Student: The target is a bacterial response regulator: MASKILYIEDNPYAVQLVRDVMEIYGYELIEAYDGLTGVAVAARERPDLILMDINLPGIDGLEATSRLKASPELSYIPVIAVTANTSYGDRQRCIEAGCDGYVPKPVSIRDLMDTVRAFLVGIPSDTKTASPAPSSASASAFSAQK

The starting design is a 66-residue minibinder: SKPKKERSDEEKIEQIEEYLIQLAELIDILAEMGDDGDNREIYAEILKRYYELKAELEEVKKKLEN

This is the structural model for those sequences.
Amino acid sequence: MASKILYIEDNPYAVQLVRDVMEIYGYELIEAYDGLTGVAVAARERPDLILMDINLPGIDGLEATSRLKASPELSYIPVIAVTANTSYGDRQRCIEAGCDGYVPKPVSIRDLMDTVRAFLVGIPSDTKTASPAPSSASASAFSAQK
Amino acid sequence: SKPKKERSDEEKIEQIEEYLIQLAELIDILAEMGDDGDNREIYAEILKRYYELKAELEEVKKKLEN
């Protein structure tokens, strides 16, 4: 069963990129295009991880994150902020809203997937006999690792 | 942070340029993953998209210069 990731983002190029990346890495992607819809989809689909663009129409990603973290049924879901602004103040605002991680824009695919994997991996890297972490260094086994 | 509204032509070009950089990274990742059958087909699709969009961007830039 592939991990289910919700991406909340209104930029169609960003959504298309992440859609392609998740297919390649073997994750199921669910999309939402604004903050309110994103919160509703999270409640319905119960994803394993949420990628939250901060600049969203309607309620912004920080407000959407605060709502998710205020819900006892959803607060356990890791929320990774995706934002163009890497200033100290913006990181602090993400922490205060309840973000569990942070990826700067423009998104590096390698950095994004390293972060996603870190929040999804429940098995230490030295467990060779279990579901091995999908090692990005294993270039020959990408889509088969799930 | 700034709410998303209508974007200028310069902002649209910047978005496309960022996406092209990201597609190039994806191409490199797919090349490193090697020759799995499914990856081969995805690789070809991403390459086609990259070059089509790159050509489109250059065309838009030429029109703005005139």

What does the site look like?

Tutor: The binder's first helix lies against target Y13, L17, V21, I24 and the stretch from P106 to R110. Its second helix meets target Y13, Q16, D20 and I24. Every structure and binding outcome here comes from prediction, not measurement.

Student: Does mutating the binder with D28->Y + E32->M affect binding?

Tutor: It seems to: predicted binding weakens sharply. Binder E32 formed a salt bridge with target R110, which D28 grazed. Removing both acids may cost that attraction, but the variant cannot be placed reliably.

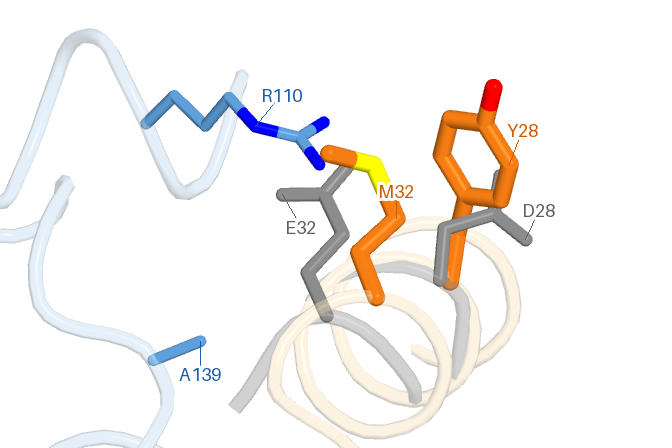
D28->Y + E32->M on the earlier pose, with old side chains gray, new ones orange, and target R110 and A139 blue. In every panel, a dashed line is a polar contact in that particular model; the discussion ignores those that don't recur across predictions.

Student: My colleague thinks Q15->E + Y19->A binds more poorly. Is that true?

Tutor: No, it is predicted to bind more strongly and becomes the best design so far. E15 now rests against target N11, while A19 gives up most of tyrosine's contact with target Y13 and L17. Binder L23 reaches target L17, so less bulk may let the helix settle.

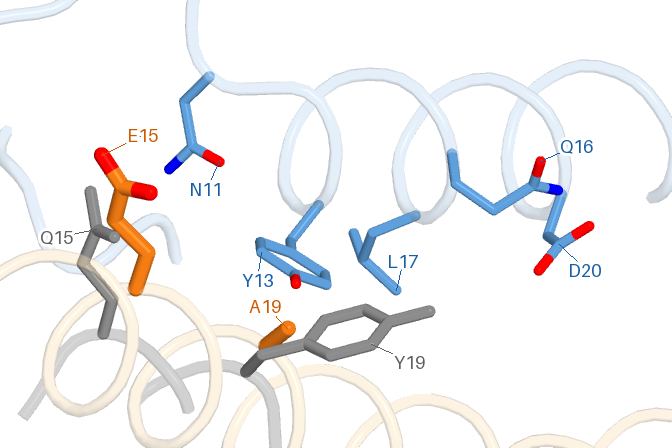
Q15->E + Y19->A with target N11, Y13 and L17.

Student: Does E32->R + L53->E improve or worsen binding?

Tutor: It greatly worsens predicted binding, leaving no dependable pose. Arginine replaces the acid paired with target R110 and may repel it, while glutamate puts charge where leucine touched target Y13.

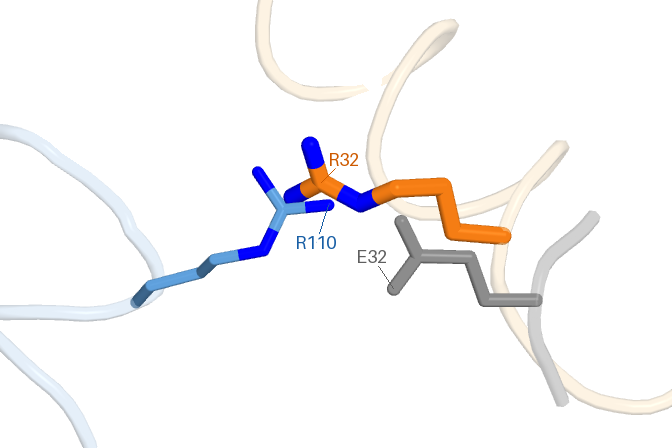
E32->R overlaid on the earlier pose beside target R110.

Student: Is E11->K + K12->Q better, worse or equivalent?

Tutor: A better binder, as modelled, and both mutations stay. Q12 keeps lysine's packing against target Y13 and adds a hydrogen bond. Position 11 makes no lasting contact, though this step cannot separate their effects.

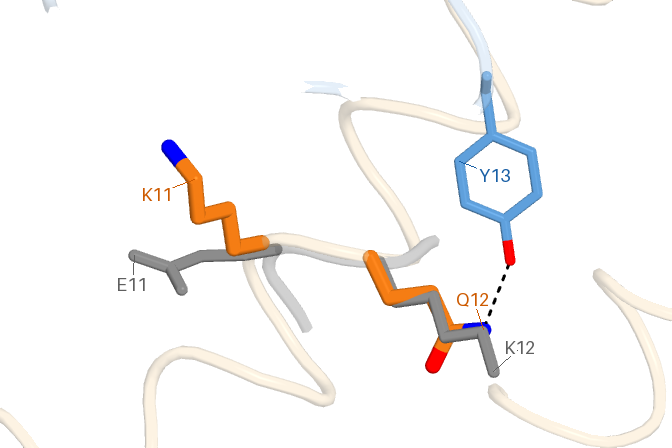
E11->K + K12->Q with target Y13.

Student: Does Q12->R + E15->L + L23->V + I46->V raise, lower or preserve binding?

Tutor: It lowers predicted binding steeply. L15 adds contact with target Y13, but R12 loses the hydrogen bond there. The shorter valines scarcely reach target L17 and D20, suggesting a looser fit.

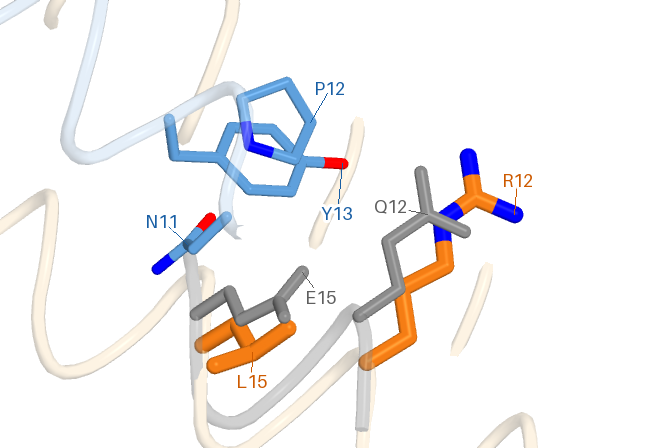
Q12->R + E15->L with target N11, P12 and Y13.

Student: Is Q22->H + L53->Y worse than the best design so far?

Tutor: Yes, predicted to be far worse. The pose shifts, and H22 trades target L17 and a hydrogen bond to the V107 backbone for K105 and P106. Y53 bonds to target Y13's backbone, but binder Q12 and E25 lose hydrogen bonds.

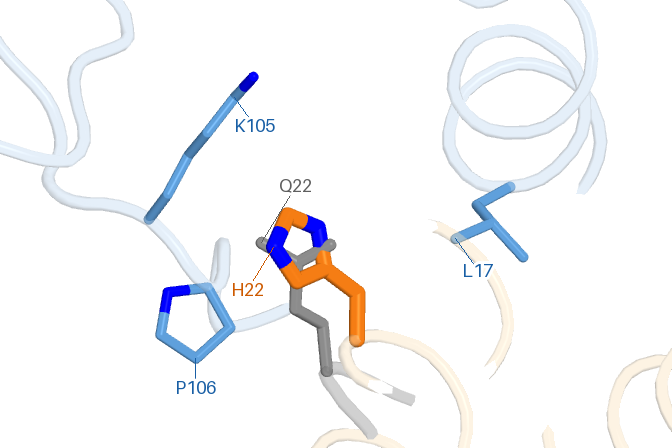
Q22->H with target L17, K105 and P106, the old binder overlaid on the new pose.

Student: Does L26->W + I29->Q + R49->T + E56->R affect binding?

Tutor: Apparently: computed binding is much weaker. In a shifted pose, bulky W26 leaves target I24 and reaches L17, while Q29 loses target R110. T49 forfeits the salt bridge to target D20, and R56 the hydrogen bond to target Y13.

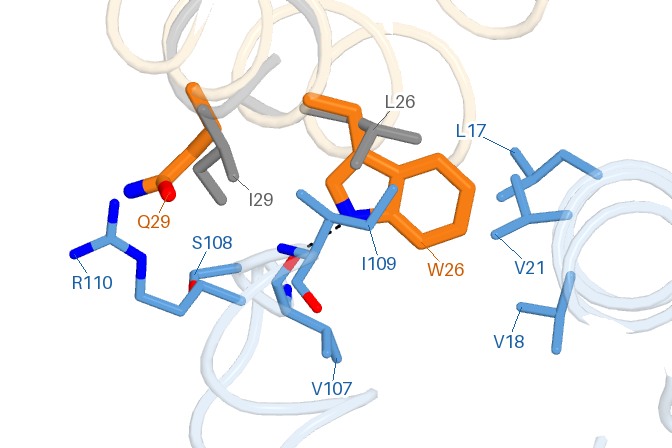
L26->W + I29->Q in the new pose with target L17, V21, I109 and R110.

Student: Would E15->T + R49->K bind more poorly, as my colleague suspects?

Tutor: Yes, far more poorly by prediction. E15 touched target N11, and R49 bridged to target D20. Lysine keeps the charge, but without a trustworthy pose the cause stays unclear.

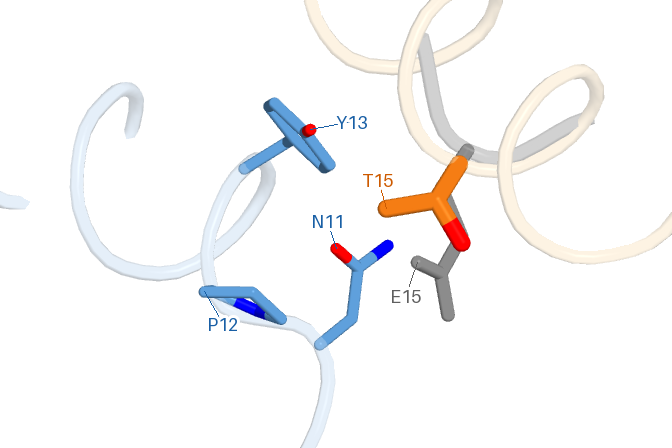
E15->T on the earlier pose with target N11, P12 and Y13.

Student: Does I16->L + I42->N + E45->R + L53->F improve or worsen binding?

Tutor: It improves predicted binding, and all four carry forward. Unlike the glutamate, R45 forms salt bridges with target D20 and E23, plausibly complementing that acidic patch. F53 covers target Q16 as well as Y13, while L16 and N42 retain target Y13 and I24, respectively. Binder R7 also engages target D10. No mutation earns sole credit.

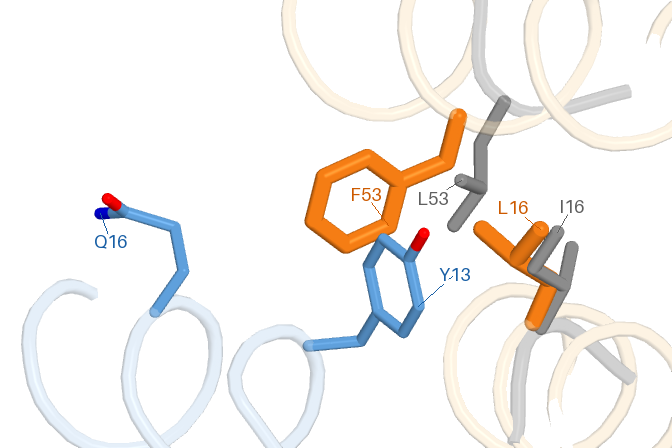
I16->L + L53->F with target Y13 and Q16.

Student: How does E25->Q + D28->L + I46->T + R49->W compare?

Tutor: A much worse binder in the model, and differently posed. Q25 lacks the salt bridge to target R110, and T46 and W49 both let go of target D20. L28's new contacts with target L17 and I109 apparently cannot compensate.

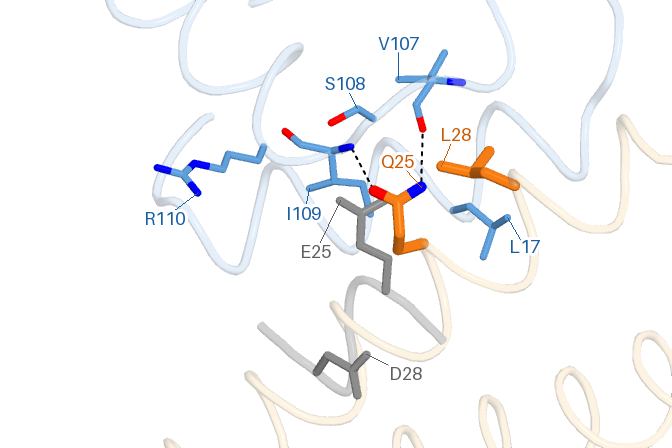
E25->Q + D28->L with target L17, I109 and R110.

Student: Does E15->L + Q22->I + E32->Q + N42->T raise, lower or preserve binding?

Tutor: It lowers expected binding greatly. L15 adds target Y13 and T42 keeps target I24, but I22 cannot hydrogen-bond to target V107. Q32 reduces the salt bridge with target R110 to a hydrogen bond, so lost charge may contribute.

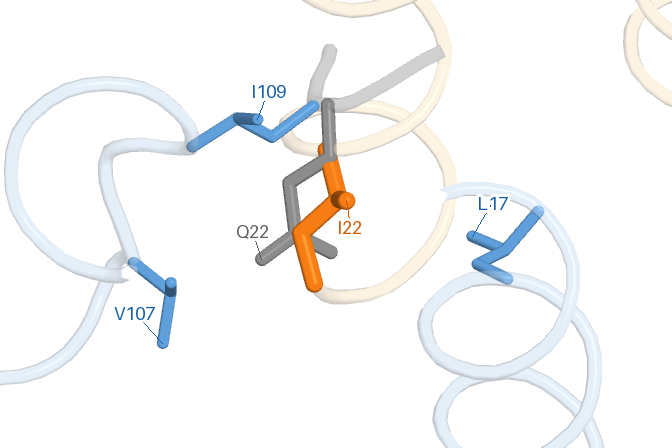
Q22->I with target L17, V107 and I109.

Student: Is Q22->G + K62->A worse at binding?

Tutor: No, the predictions are comparable, and the best design so far stands. Position 62 is off the interface. G22 loses the hydrogen bond to target V107, which therefore looks dispensable.

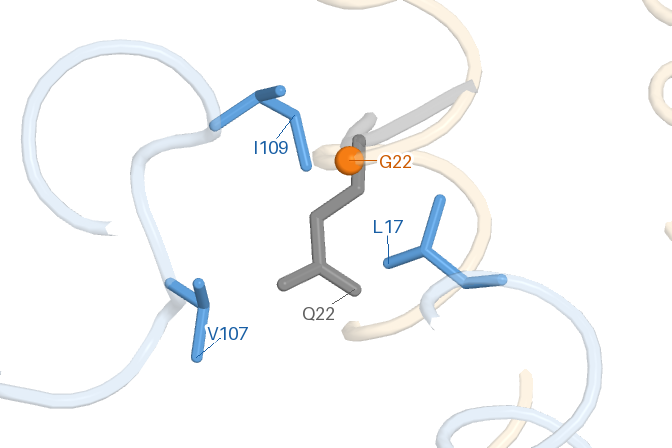
Q22->G with target L17, V107 and I109.

Student: Does R7->Y + L16->M + L23->Q + E25->F change binding?

Tutor: It seems so: modelled binding falls sharply. M16 and Q23 keep their partners, but Y7 releases target D10. F25 loses glutamate's whole polar network with target S108, I109 and R110, a likely cost.

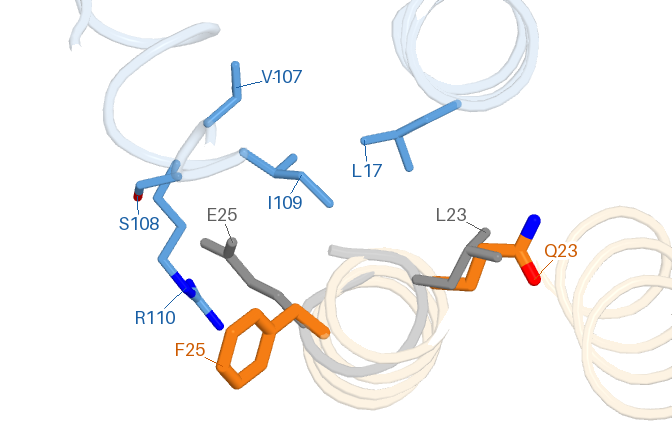
L23->Q + E25->F with target L17, S108, I109 and R110.

Student: My colleague expects weaker binding from L16->F + E32->M + N42->Q + R49->T. Do you agree?

Tutor: Yes, it is predicted to be far weaker, with no reliable placement. L16 and N42 touched target Y13 and I24. The other mutations remove charges paired with target R110 and D20, which may matter.

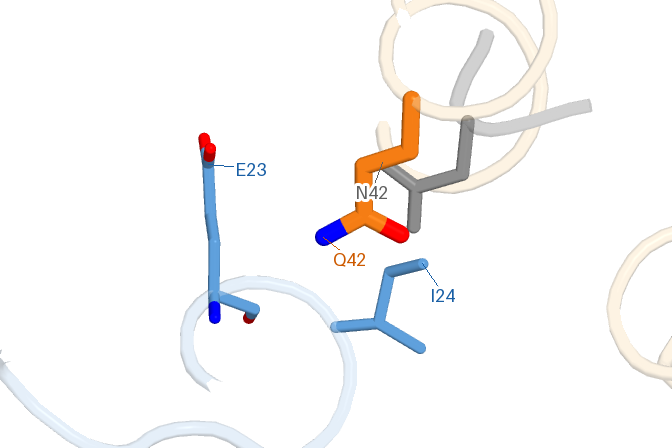
N42->Q with target E23 and I24.

Student: Does E18->Q + E25->A + R45->K + I46->F help or hurt?

Tutor: It hurts predicted binding badly. F46 spreads onto target L17 and V21, but the pose shifts and Q18 leaves target P106. A25 and K45 hold no steady contacts, so both helices lose salt bridges.

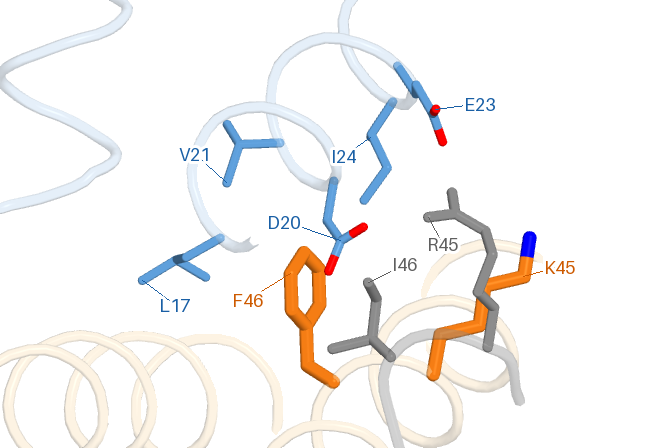
R45->K + I46->F with target L17, D20, V21, E23 and I24.

Student: Is Q22->W + L30->M + R49->F + E56->I better, worse or equivalent?

Tutor: Far worse, as computed. W22 reaches target V18, K105 and P106, but M30 loses target I24. F49 and I56 cannot keep the polar bonds to target D20 and Y13, and hydrophobic bulk seems a poor substitute.

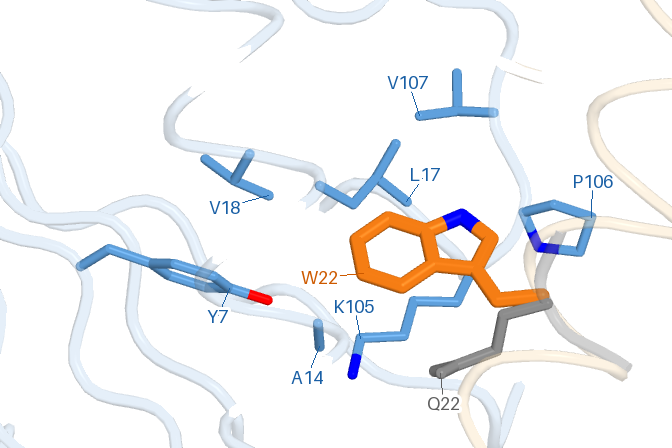
Q22->W in the new pose with target L17, V18, K105 and P106.

Student: Does S1->P + K2->S + Q22->G + L47->R raise, lower or preserve binding?

Tutor: It preserves predicted binding and is not adopted. G22 only brushes target L17 and I109, and the other positions make no stable contact before or after.

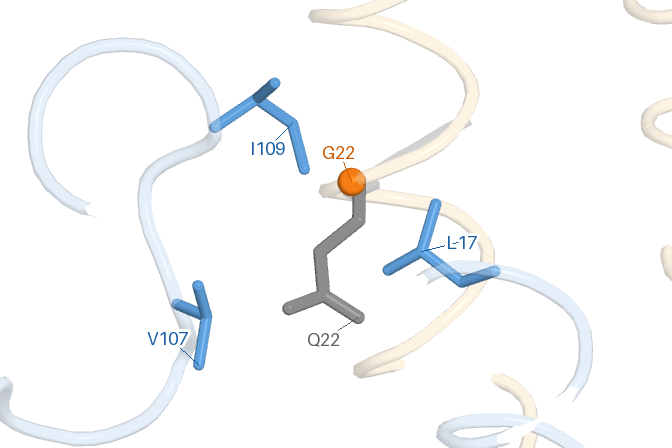
Q22->G beside target L17, V107 and I109.

Student: Is E14->R + D36->E worse than the best design so far?

Tutor: No, they are comparable in the model, so neither mutation is kept. Neither position holds the target. Binder K11 replaces R7 in pairing with target D10, perhaps an even trade.

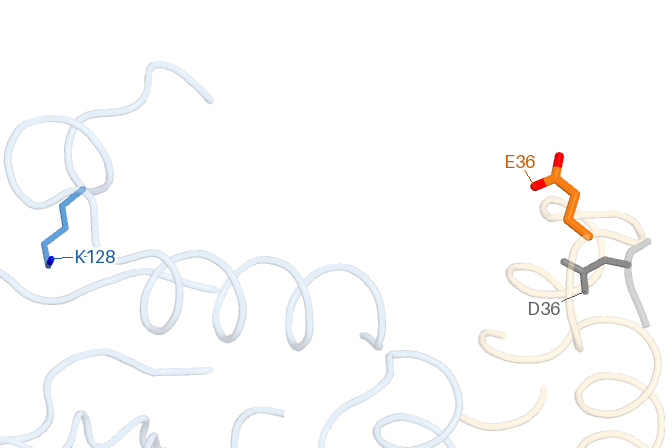
D36->E with target K128.

Student: Does S8->A + Q22->G affect binding?

Tutor: It is not predicted to, so the design stays unchanged. Position 8 has no steady partner, and losing glutamine's bond to target V107 is again tolerated.

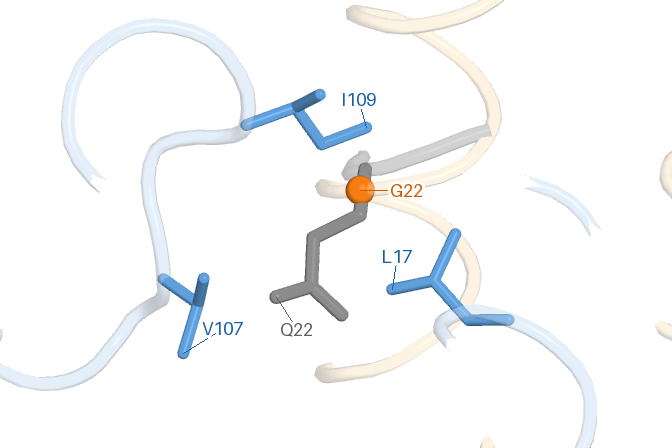
Q22->G near target L17, V107 and I109.

Student: Which design is best overall?

Tutor: The one carrying E11->K + K12->Q + Q15->E + I16->L + Y19->A + I42->N + E45->R + L53->F, with a confidently modelled interface and far better predicted binding than the start: SKPKKERSDEKQIEELEEALIQLAELIDILAEMGDDGDNRENYARILKRYYEFKAELEEVKKKLEN

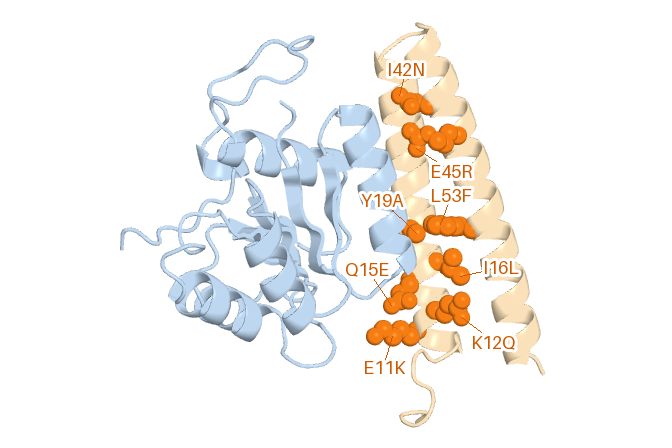
The final complex, target pale blue and binder pale orange, with changed side chains as orange spheres.

Student: What does this target want from a binder?

Tutor: The predictions favor a hydrophobic center flanked by matched charges. Aliphatic binder L23, L26, I29, L30 and I46 cover target L17, V21, I24 and I109. Acids at binder 25 and 32 face target R110, while arginines at 45 and 49 meet the target's D20 and E23 patch. Around target Y13, binder L16 and F53 supply packing, Q12 and E56 supply hydrogen bonds, and position 19 can be small.

They disfavor removing those charges, as every variant altering binder E25, E32 or R49 fares much worse. Binder position 22 tolerates glycine, whereas rings or isoleucine there appear only in losing variants. These mutations all come in combinations, so their individual roles remain inferences.